# Changing a nanobody against an Arm DNA-binding domain-containing protein

The target is an Arm DNA-binding domain-containing protein from Aliarcobacter butzleri, and the sequence used may be just one of its domains. The site is a mostly helical surface with both hydrophobic and charged side chains, facing the three CDR loops of a 114-residue nanobody.

Target sequence: MASINILKDIQIKQAKPKDKNYSFNDGGGLRLKVTPGGNKIWEFYYTFNGKRRETTFKSYPIVTLENARIKRDEFLDLLAKGIDPISKNKEIKQEQLIDAQGMFLNVANE

Starting nanobody: QVQLVESGGGLVQAEGSLRLSCLVSGDTFFFLQMGWYRQAPGKQREFVARIRLAGTTEYADSVRGRFTISKDNSKKTLYLQMGSLQPEDTAVYYCRLVSDPTYWGQGTQVTVSS

This is the structural model for those sequences.
Amino acid sequence: MASINILKDIQIKQAKPKDKNYSFNDGGGLRLKVTPGGNKIWEFYYTFNGKRRETTFKSYPIVTLENARIKRDEFLDLLAKGIDPISKNKEIKQEQLIDAQGMFLNVANE
Amino acid sequence: QVQLVESGGGLVQAEGSLRLSCLVSGDTFFFLQMGWYRQAPGKQREFVARIRLAGTTEYADSVRGRFTISKDNSKKTLYLQMGSLQPEDTAVYYCRLVSDPTYWGQGTQVTVSS
């Protein structure tokens, strides 16, 4: 039985770079990678249709522990429904691009 | 960047109805979650309703069957249809849009008189 929400915010703040990348697990596929340059990068690991997949959620502290967990939990919900989170993320990015174009047209009409 | 404009609050008699709107402007209308929270005087802010990324809706037990969350992508608006309103529904209602970062509206007052 895998634990979830394992990390504490203070562990992240106090994490120091080492000679190589290392990672902390938060559970449910969410990890925080610490690079030798001191970057702290959220990663999400999962299996879909028998294949191991991974994606990033961007960097701490721009993405907080709370928000990284929300992203993980939404992606876990997608997986439970048979939806690949990477594919869904591509759809969202395409819709965001369409919204930006529509927003420009709406401002022009005012 | 994203900006929120909430509207539709007001004074209504018990058993009445209101529709709250949250107009979203900026780069996107697509979020990880979209939802409504409320805060009554002297109480903590509480969850009311949300639309999850997969499209399903969730409701607090206290509003299930009376409130309906929905959205209209073409109008870039999140809605909360509130029916069978009771005095205990009196609160400031906030829309919340989860992204990086999370966005909150400034709130709209709903007052239900007996």
């Amino acid at each position: 039985m895998a634990s979830i929400n394992i990390l504490k915010d203070i562990q992240i703040k106090q994490a120091k770079p080492k000679d190589k990348n290392y990672s902390f697990n938060d559970g449910g596929g969410l990890r925080l990678k610490v690079t030798p340059g001191g970057n702290k990068i959220w990663e999400f690991y999962y299996t879909f249709n028998g294949k191991r997949r991974e994606t990033t959620f961007k960097s701490y502290p721009i993405v907080t522990l709370e928000n990284a967990r929300i992203k993980r939990d939404e992606f876990l919900d997608l997986l439970a429904k048979g939806i690949d989170p990477i594919s869904k993320n591509k759809e969202i990015k395409q819709e965001q691009l369409i919204d930006a174009q529509g927003m420009f047209l709406n401002v022009a009409n005012e | 960047q994203v900006q929120l404009v909430e509207s539709g609050g007001g004074l209504v008699q018990a058993e009445g109805s209101l529709r709250l709107s949250c107009l979203v402007s900026g780069d996107t209308f697509f979020f990880l979650q979209m939802g409504w929270y409320r805060q009554a005087p002297g109480k903590q802010r509480e969850f009311v309703a949300r639309i999850r990324l997969a499209g399903t809706t969730e409701y607090a037990d206290s509003v299930r069957g009376r409130f309906t969350i929905s959205k209209d992508n073409s109008k870039k608006t999140l809605y909360l249809q509130m029916g069978s309103l009771q005095p205990e529904d009196t609160a400031v209602y906030y829309c919340r849009l989860v992204s990086d970062p999370t966005y909150w509206g400034q709130g709209t007052q709903v007052t239900v008189s007996s």

All structures and outcomes here are predicted by models, and none has been checked by experiment. Numbering runs sequentially along each chain and follows no antibody scheme. Every change is in the binder, and each variant is built on and compared with the best design so far.

Variant 1. F30K/R52Y/D100L alters all three loops. F30 lies against target E95 and Q96, R52 forms salt bridges with target E74 and D77, and D100 meets target V63 and pairs with K71. The variant is predicted to destabilize the complex severely. It cannot be placed reliably, and the loss of an aromatic contact cannot be separated from the loss of the charge pairs.

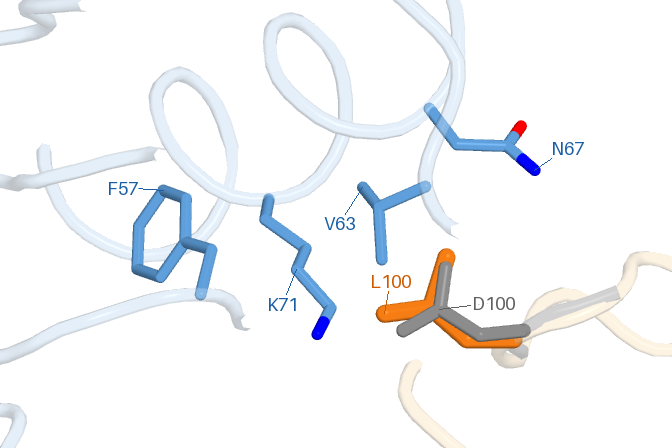
D100L overlaid on the earlier pose near target F57, V63, N67 and K71, with the old side chain gray, the new one orange and target residues blue. Each close-up shows one of several predicted models, with close polar atoms joined by dashes; only those that persist from model to model count as bonds in the text.

Variant 2. D27S/L32S/R96A replaces D27, which grazes target Q96, D99 and A100; L32, which rests on target K71; and R96, which brushes target I70. Affinity is expected to fall. The binder's placement becomes uncertain. L32 has the firmest contact of the three, making it a suspect, though this variant does not isolate it.

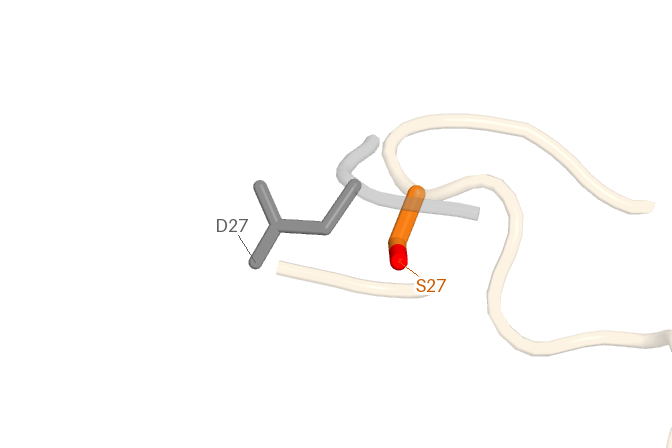
D27S, with no target residue close enough to draw.

Variant 3. R52H, in CDR2, removes the arginine that pairs with target E74 and D77. This is expected to enhance affinity, and it becomes the best design so far. H52 lies against E74 and hydrogen-bonds to it. Elsewhere, binder S74 reaches target D99, while binder L53 leaves target I92. A compact ring may fit beside E74 better than a long, flexible arginine, even at the cost of salt bridges.

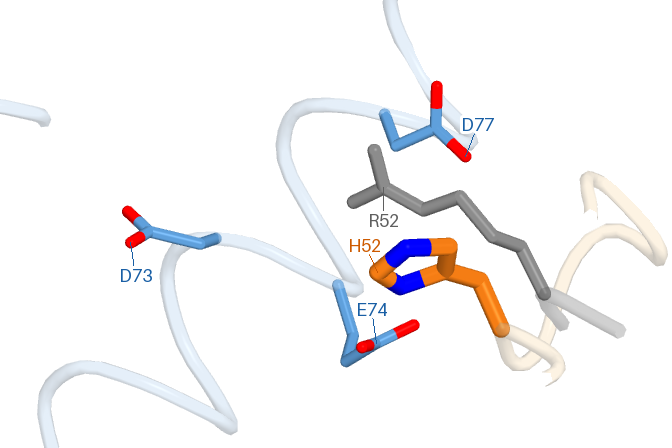
R52H with target D73, E74 and D77.

Variant 4. S99I changes a CDR3 serine that only skims target N67. The change is predicted to destabilize the complex. I99 finds no lasting partner, and binder S74 loses target D99. A branched hydrophobic group with nothing to cover may disturb the loop.

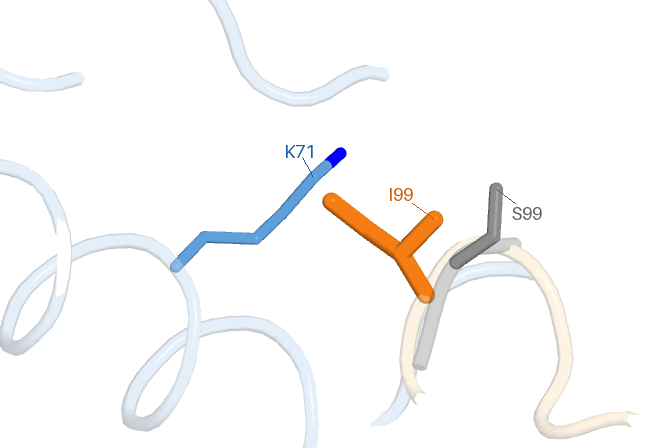
S99I with target K71.

Variant 5. F29G/F30L/H52R replaces two CDR1 phenylalanines, now against target K93 and N89 respectively, and the histidine bonded to target E74. The combination is expected to reduce affinity. The G29 backbone bonds to target Q96, L30 reaches target F75 and I92, and R52 pairs with E74 and bonds to the target's D73 backbone. However, binder L53 loses target F75, binder S74 loses target D99, and binder D100 loses a salt bridge to target K58. Given variant 3, arginine is a plausible cause.

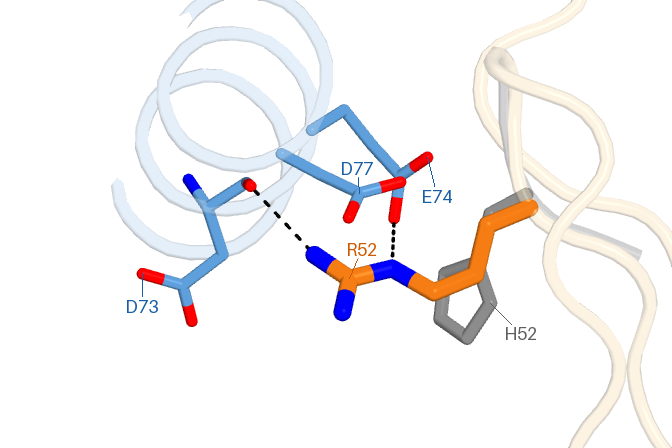
H52R with target D73, E74 and D77.

Variant 6. T28V/L53F/S99G changes T28 and S99, which lightly touch target Q96 and N67, respectively. It also changes L53, which nestles against target E74, F75 and L78 and bonds to E74 through its backbone. A large drop in affinity is expected, and no dependable pose emerges. Phenylalanine may crowd the leucine's space, but glycine could also loosen CDR3.

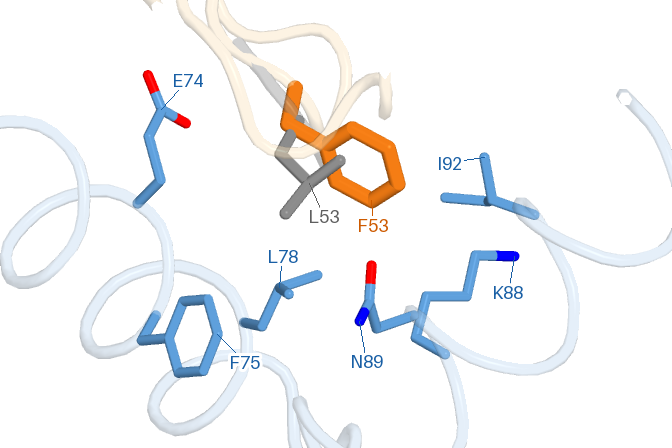
L53F with target E74, F75, L78, K88, N89 and I92.

Variant 7. F29G/F30L/P101D replaces the phenylalanines against target K93 and N89, plus a proline at the fringe of target I62 and N67. The set is predicted to stabilize the complex and is carried forward. G29 has no persistent contact and D101 only grazes N67, but L30 meets target F75, N89 and I92, and binder L32 gains target I70. Better hydrophobic coverage is a likely reason, although no single change can take the credit.

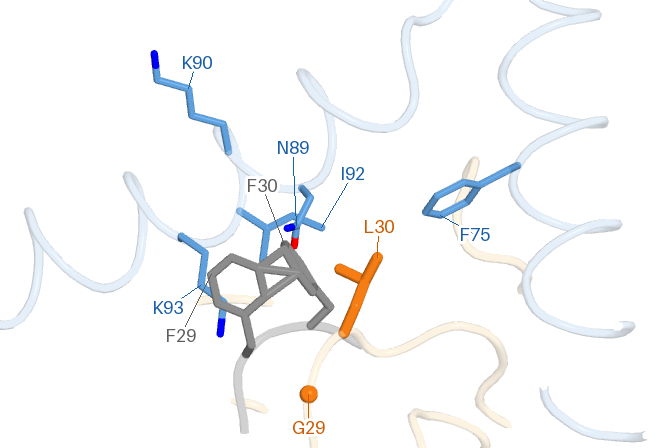
F30L and F29G with target F75, N89, K90, I92 and K93.

Variant 8. H52R/T57I/E58D changes the histidine at target E74 and two CDR2 residues with no regular target contact. The predicted result is a less stable complex. R52 again engages target D73, E74 and D77, while I57 and D58 remain unengaged. The pose shifts: binder L53 gains target I92, but binder L30 loses target F75 and N89. Arginine may buy its salt bridge at the expense of the fit elsewhere.

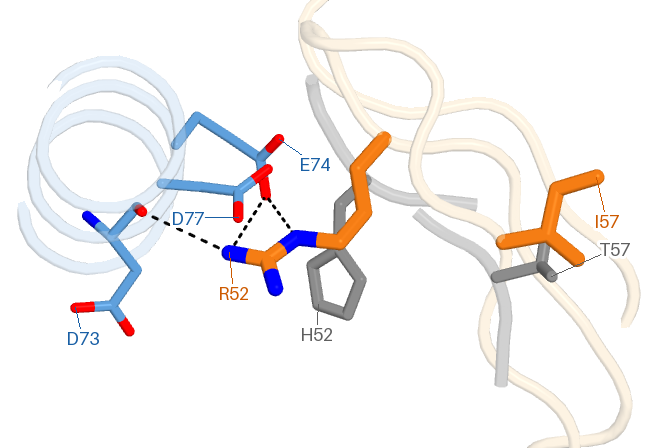
H52R and T57I with target D73, E74 and D77.

Variant 9. F31V shrinks a CDR1 residue that makes no consistent contact with the target. Affinity is expected to improve, making this the best design so far. V31 makes no such contact either, so the contacts do not explain the gain. An effect on loop shape is possible.

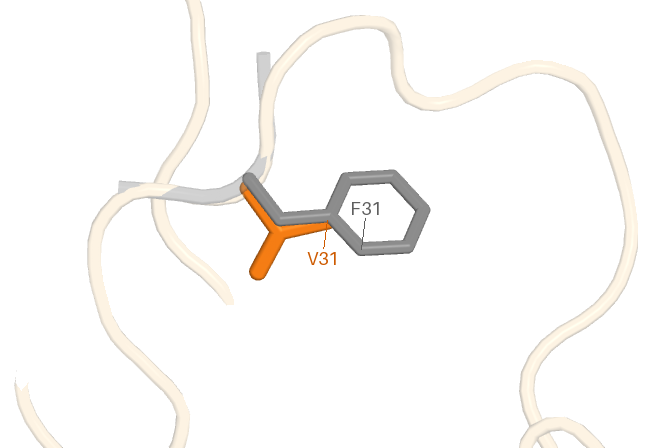
F31V, with no target residue close enough to draw.

Variant 10. A54G/V98D/T102S changes A54, against target K81; V98, against target I70; and T102, hydrogen-bonded to target N67. These are predicted to destabilize the complex greatly, leaving its arrangement uncertain. Burying aspartate against isoleucine would be costly, though the methyl groups lost at 54 and 102 may also matter.

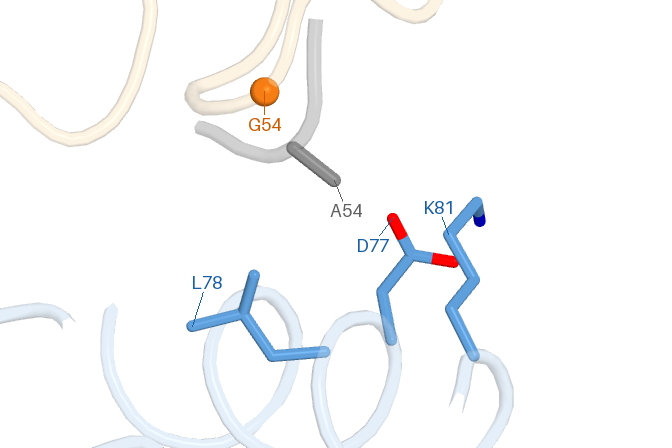
A54G overlaid on the earlier pose near target D77, L78 and K81.

Variant 11. L53R puts a charge in place of the leucine lying against target E74, F75 and L78. The change is expected to reduce affinity sharply. R53 keeps the backbone bond to E74 but trades F75 and L78 for target L105. As the pose shifts, binder V31, M34 and D100 gain target M103, F104 and K71, respectively, and binder L30 loses target I92. The hydrophobic patch probably cannot accommodate a long, charged side chain.

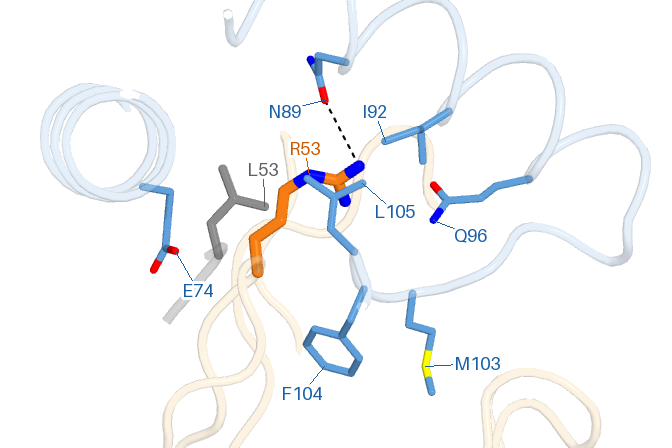
L53R with target E74, N89, I92, Q96, M103, F104 and L105.

Variant 12. S99N revisits the serine at the edge of target N67. Predicted affinity is essentially unchanged, so serine stays. N99 has no lasting contact, though binder D100 gains a salt bridge to target K71. This position seems to tolerate a small polar residue better than isoleucine.

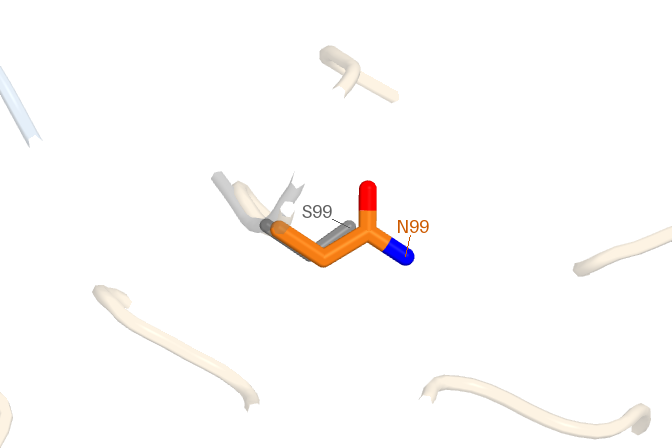
S99N, with no target residue close enough to draw.

Variant 13. L32S alone replaces the leucine spanning target I70 and K71. This is predicted to destabilize the complex. S32 retains only K71, and binder L30 loses target I92, although binder D100 pairs with K71. Serine is probably too short and polar to cover I70, which also fits variant 2.

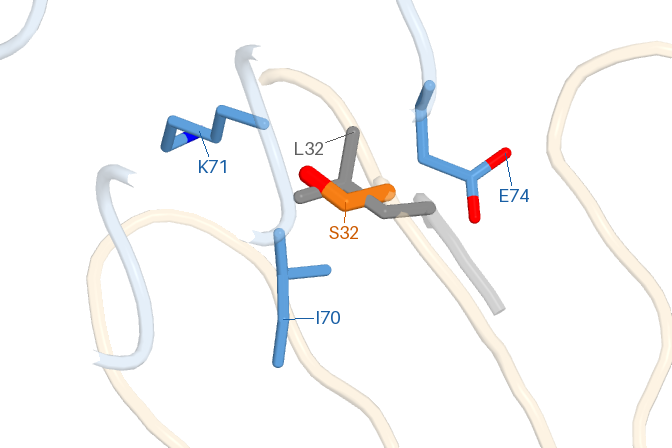
L32S with target I70, K71 and E74.

Variant 14. G29S/D101E/T102I changes G29 and D101, which graze target Q96 and N67, respectively, and T102, which hydrogen-bonds to N67. Much weaker binding is expected. S29 skims target K58, E101 skims target I62 and N67, and I102 rests against N67 without bonding. The missing hydroxyl is a likely contributor.

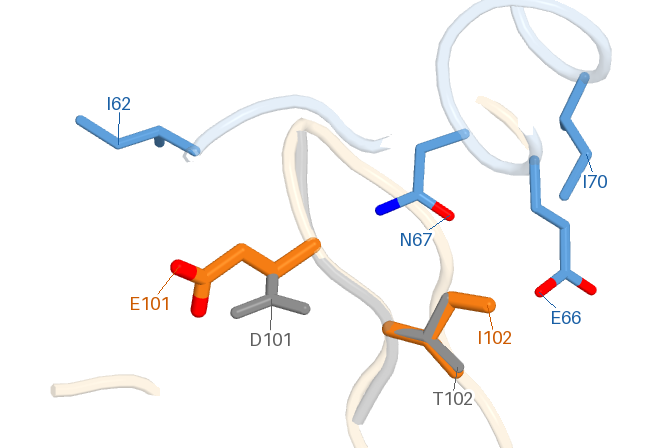
T102I and D101E with target I62, E66, N67 and I70.

Variant 15. T102V swaps the hydroxyl that bonds to target N67 for a methyl group. The complex is predicted to be far less stable. V102 hardly reaches N67, and binder Q33 loses target I70. Because valine and threonine are so similar in shape, the hydrogen bond is the likely difference.

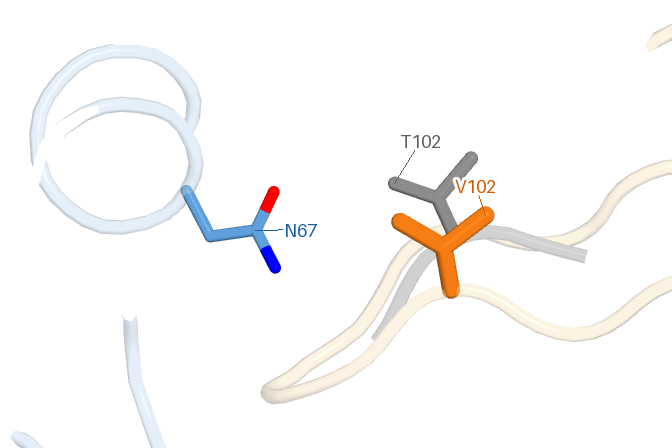
T102V with target N67.

Variant 16. L30V shortens the leucine against target F75 and I92. Little change in affinity is expected, and leucine is kept. V30 holds I92 and exchanges F75 for target K93, while binder L32 loses target I70. This stretch of the target apparently accepts either aliphatic side chain.

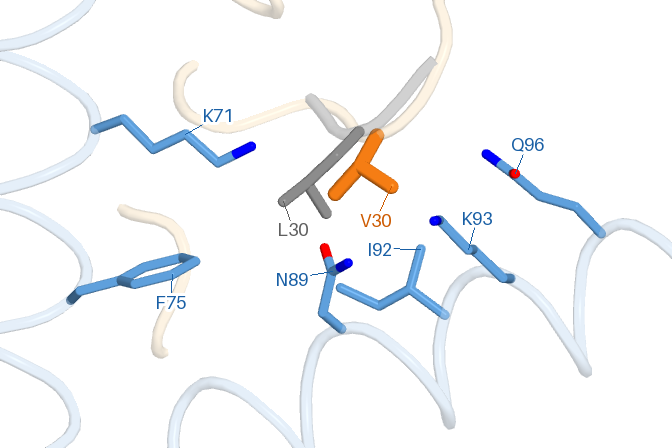
L30V with target K71, F75, N89, I92, K93 and Q96.

Variant 17. T57I alone changes a CDR2 threonine with no regular partner on the target. Predicted stability holds level, and the change is not adopted. I57 also has no partner, although binder L32 gains target E74. The position probably lies outside the interface.

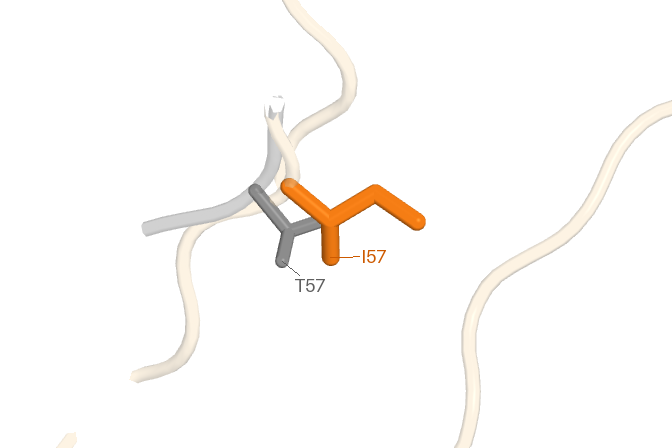
T57I, with no target residue close enough to draw.

Variant 18. E58D shortens an acidic residue that does not steadily touch the target. Affinity is expected to stay about the same, so glutamate remains. D58 is equally unengaged. With variant 17, this points to H52R as the cause of the loss in variant 8.

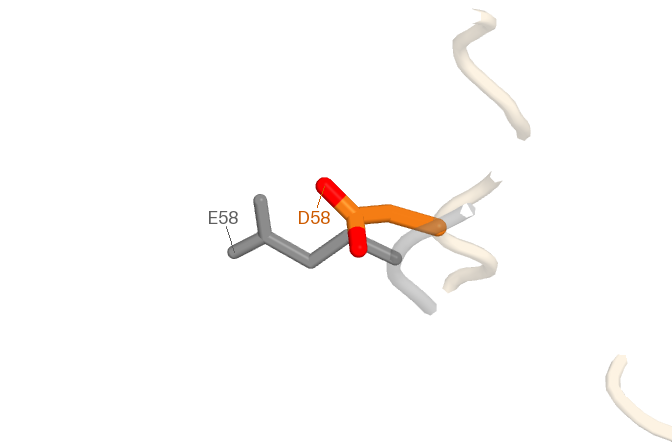
E58D, with no target residue close enough to draw.

Variant 19. D101Y replaces the aspartate that brushes target N67. The change is predicted to be roughly neutral and is not kept. Y101 lies against target I62, but this contact, probably peripheral, brings no evident benefit.

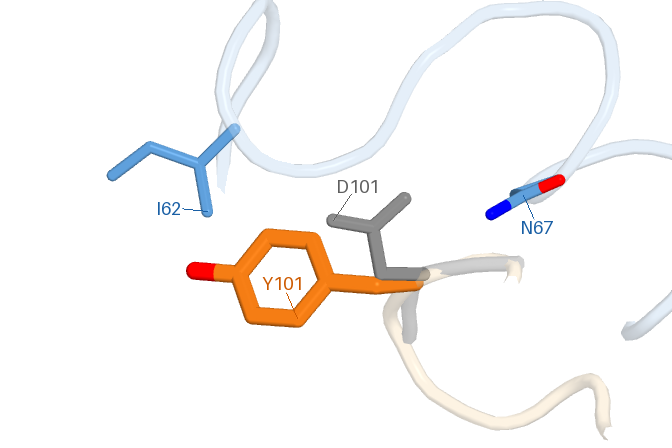
D101Y with target I62 and N67.

The best design overall is variant 9, carrying F29G/F30L/F31V/R52H/P101D. It is expected to bind far more strongly than the starting nanobody, and its interface is modelled with confidence.

Final nanobody: QVQLVESGGGLVQAEGSLRLSCLVSGDTGLVLQMGWYRQAPGKQREFVARIHLAGTTEYADSVRGRFTISKDNSKKTLYLQMGSLQPEDTAVYYCRLVSDDTYWGQGTQVTVSS

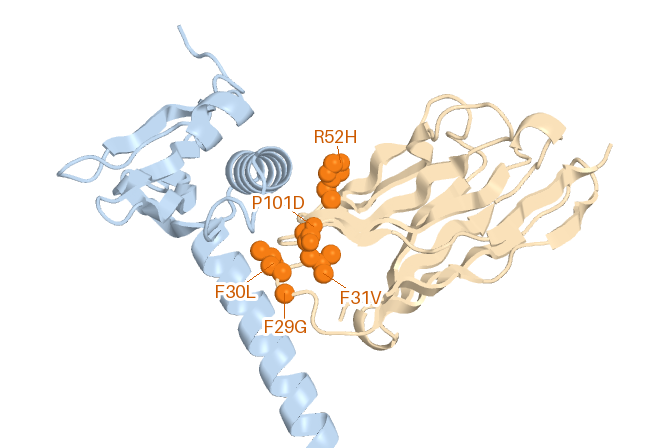
The whole final complex, with the target pale blue, the binder pale orange and side chains that differ from the start as orange spheres.

The predictions favor a binder that covers the target's hydrophobic patches with aliphatic side chains: leucine at 53 against F75 and L78, leucine at 32 against I70 and K71, and leucine or valine at 30 against I92. Among polar contacts, they favor threonine at 102 bonding to target N67, and histidine at 52 bonding to target E74, alongside binder Q33 and the L53 backbone. Binder A54 on target K81, V98 on target I70, and D100 by target K58, V63 and N67 complete the interface, though none was changed alone.

Away from these contacts, the predictions prefer valine to phenylalanine at 31 and a small polar residue to isoleucine at 99, while 57, 58 and 101 show some tolerance. They argue against arginine at 52 or 53, serine at 32 and removing the hydroxyl at 102. On this target, a close fit appears to count for more than an extra salt bridge.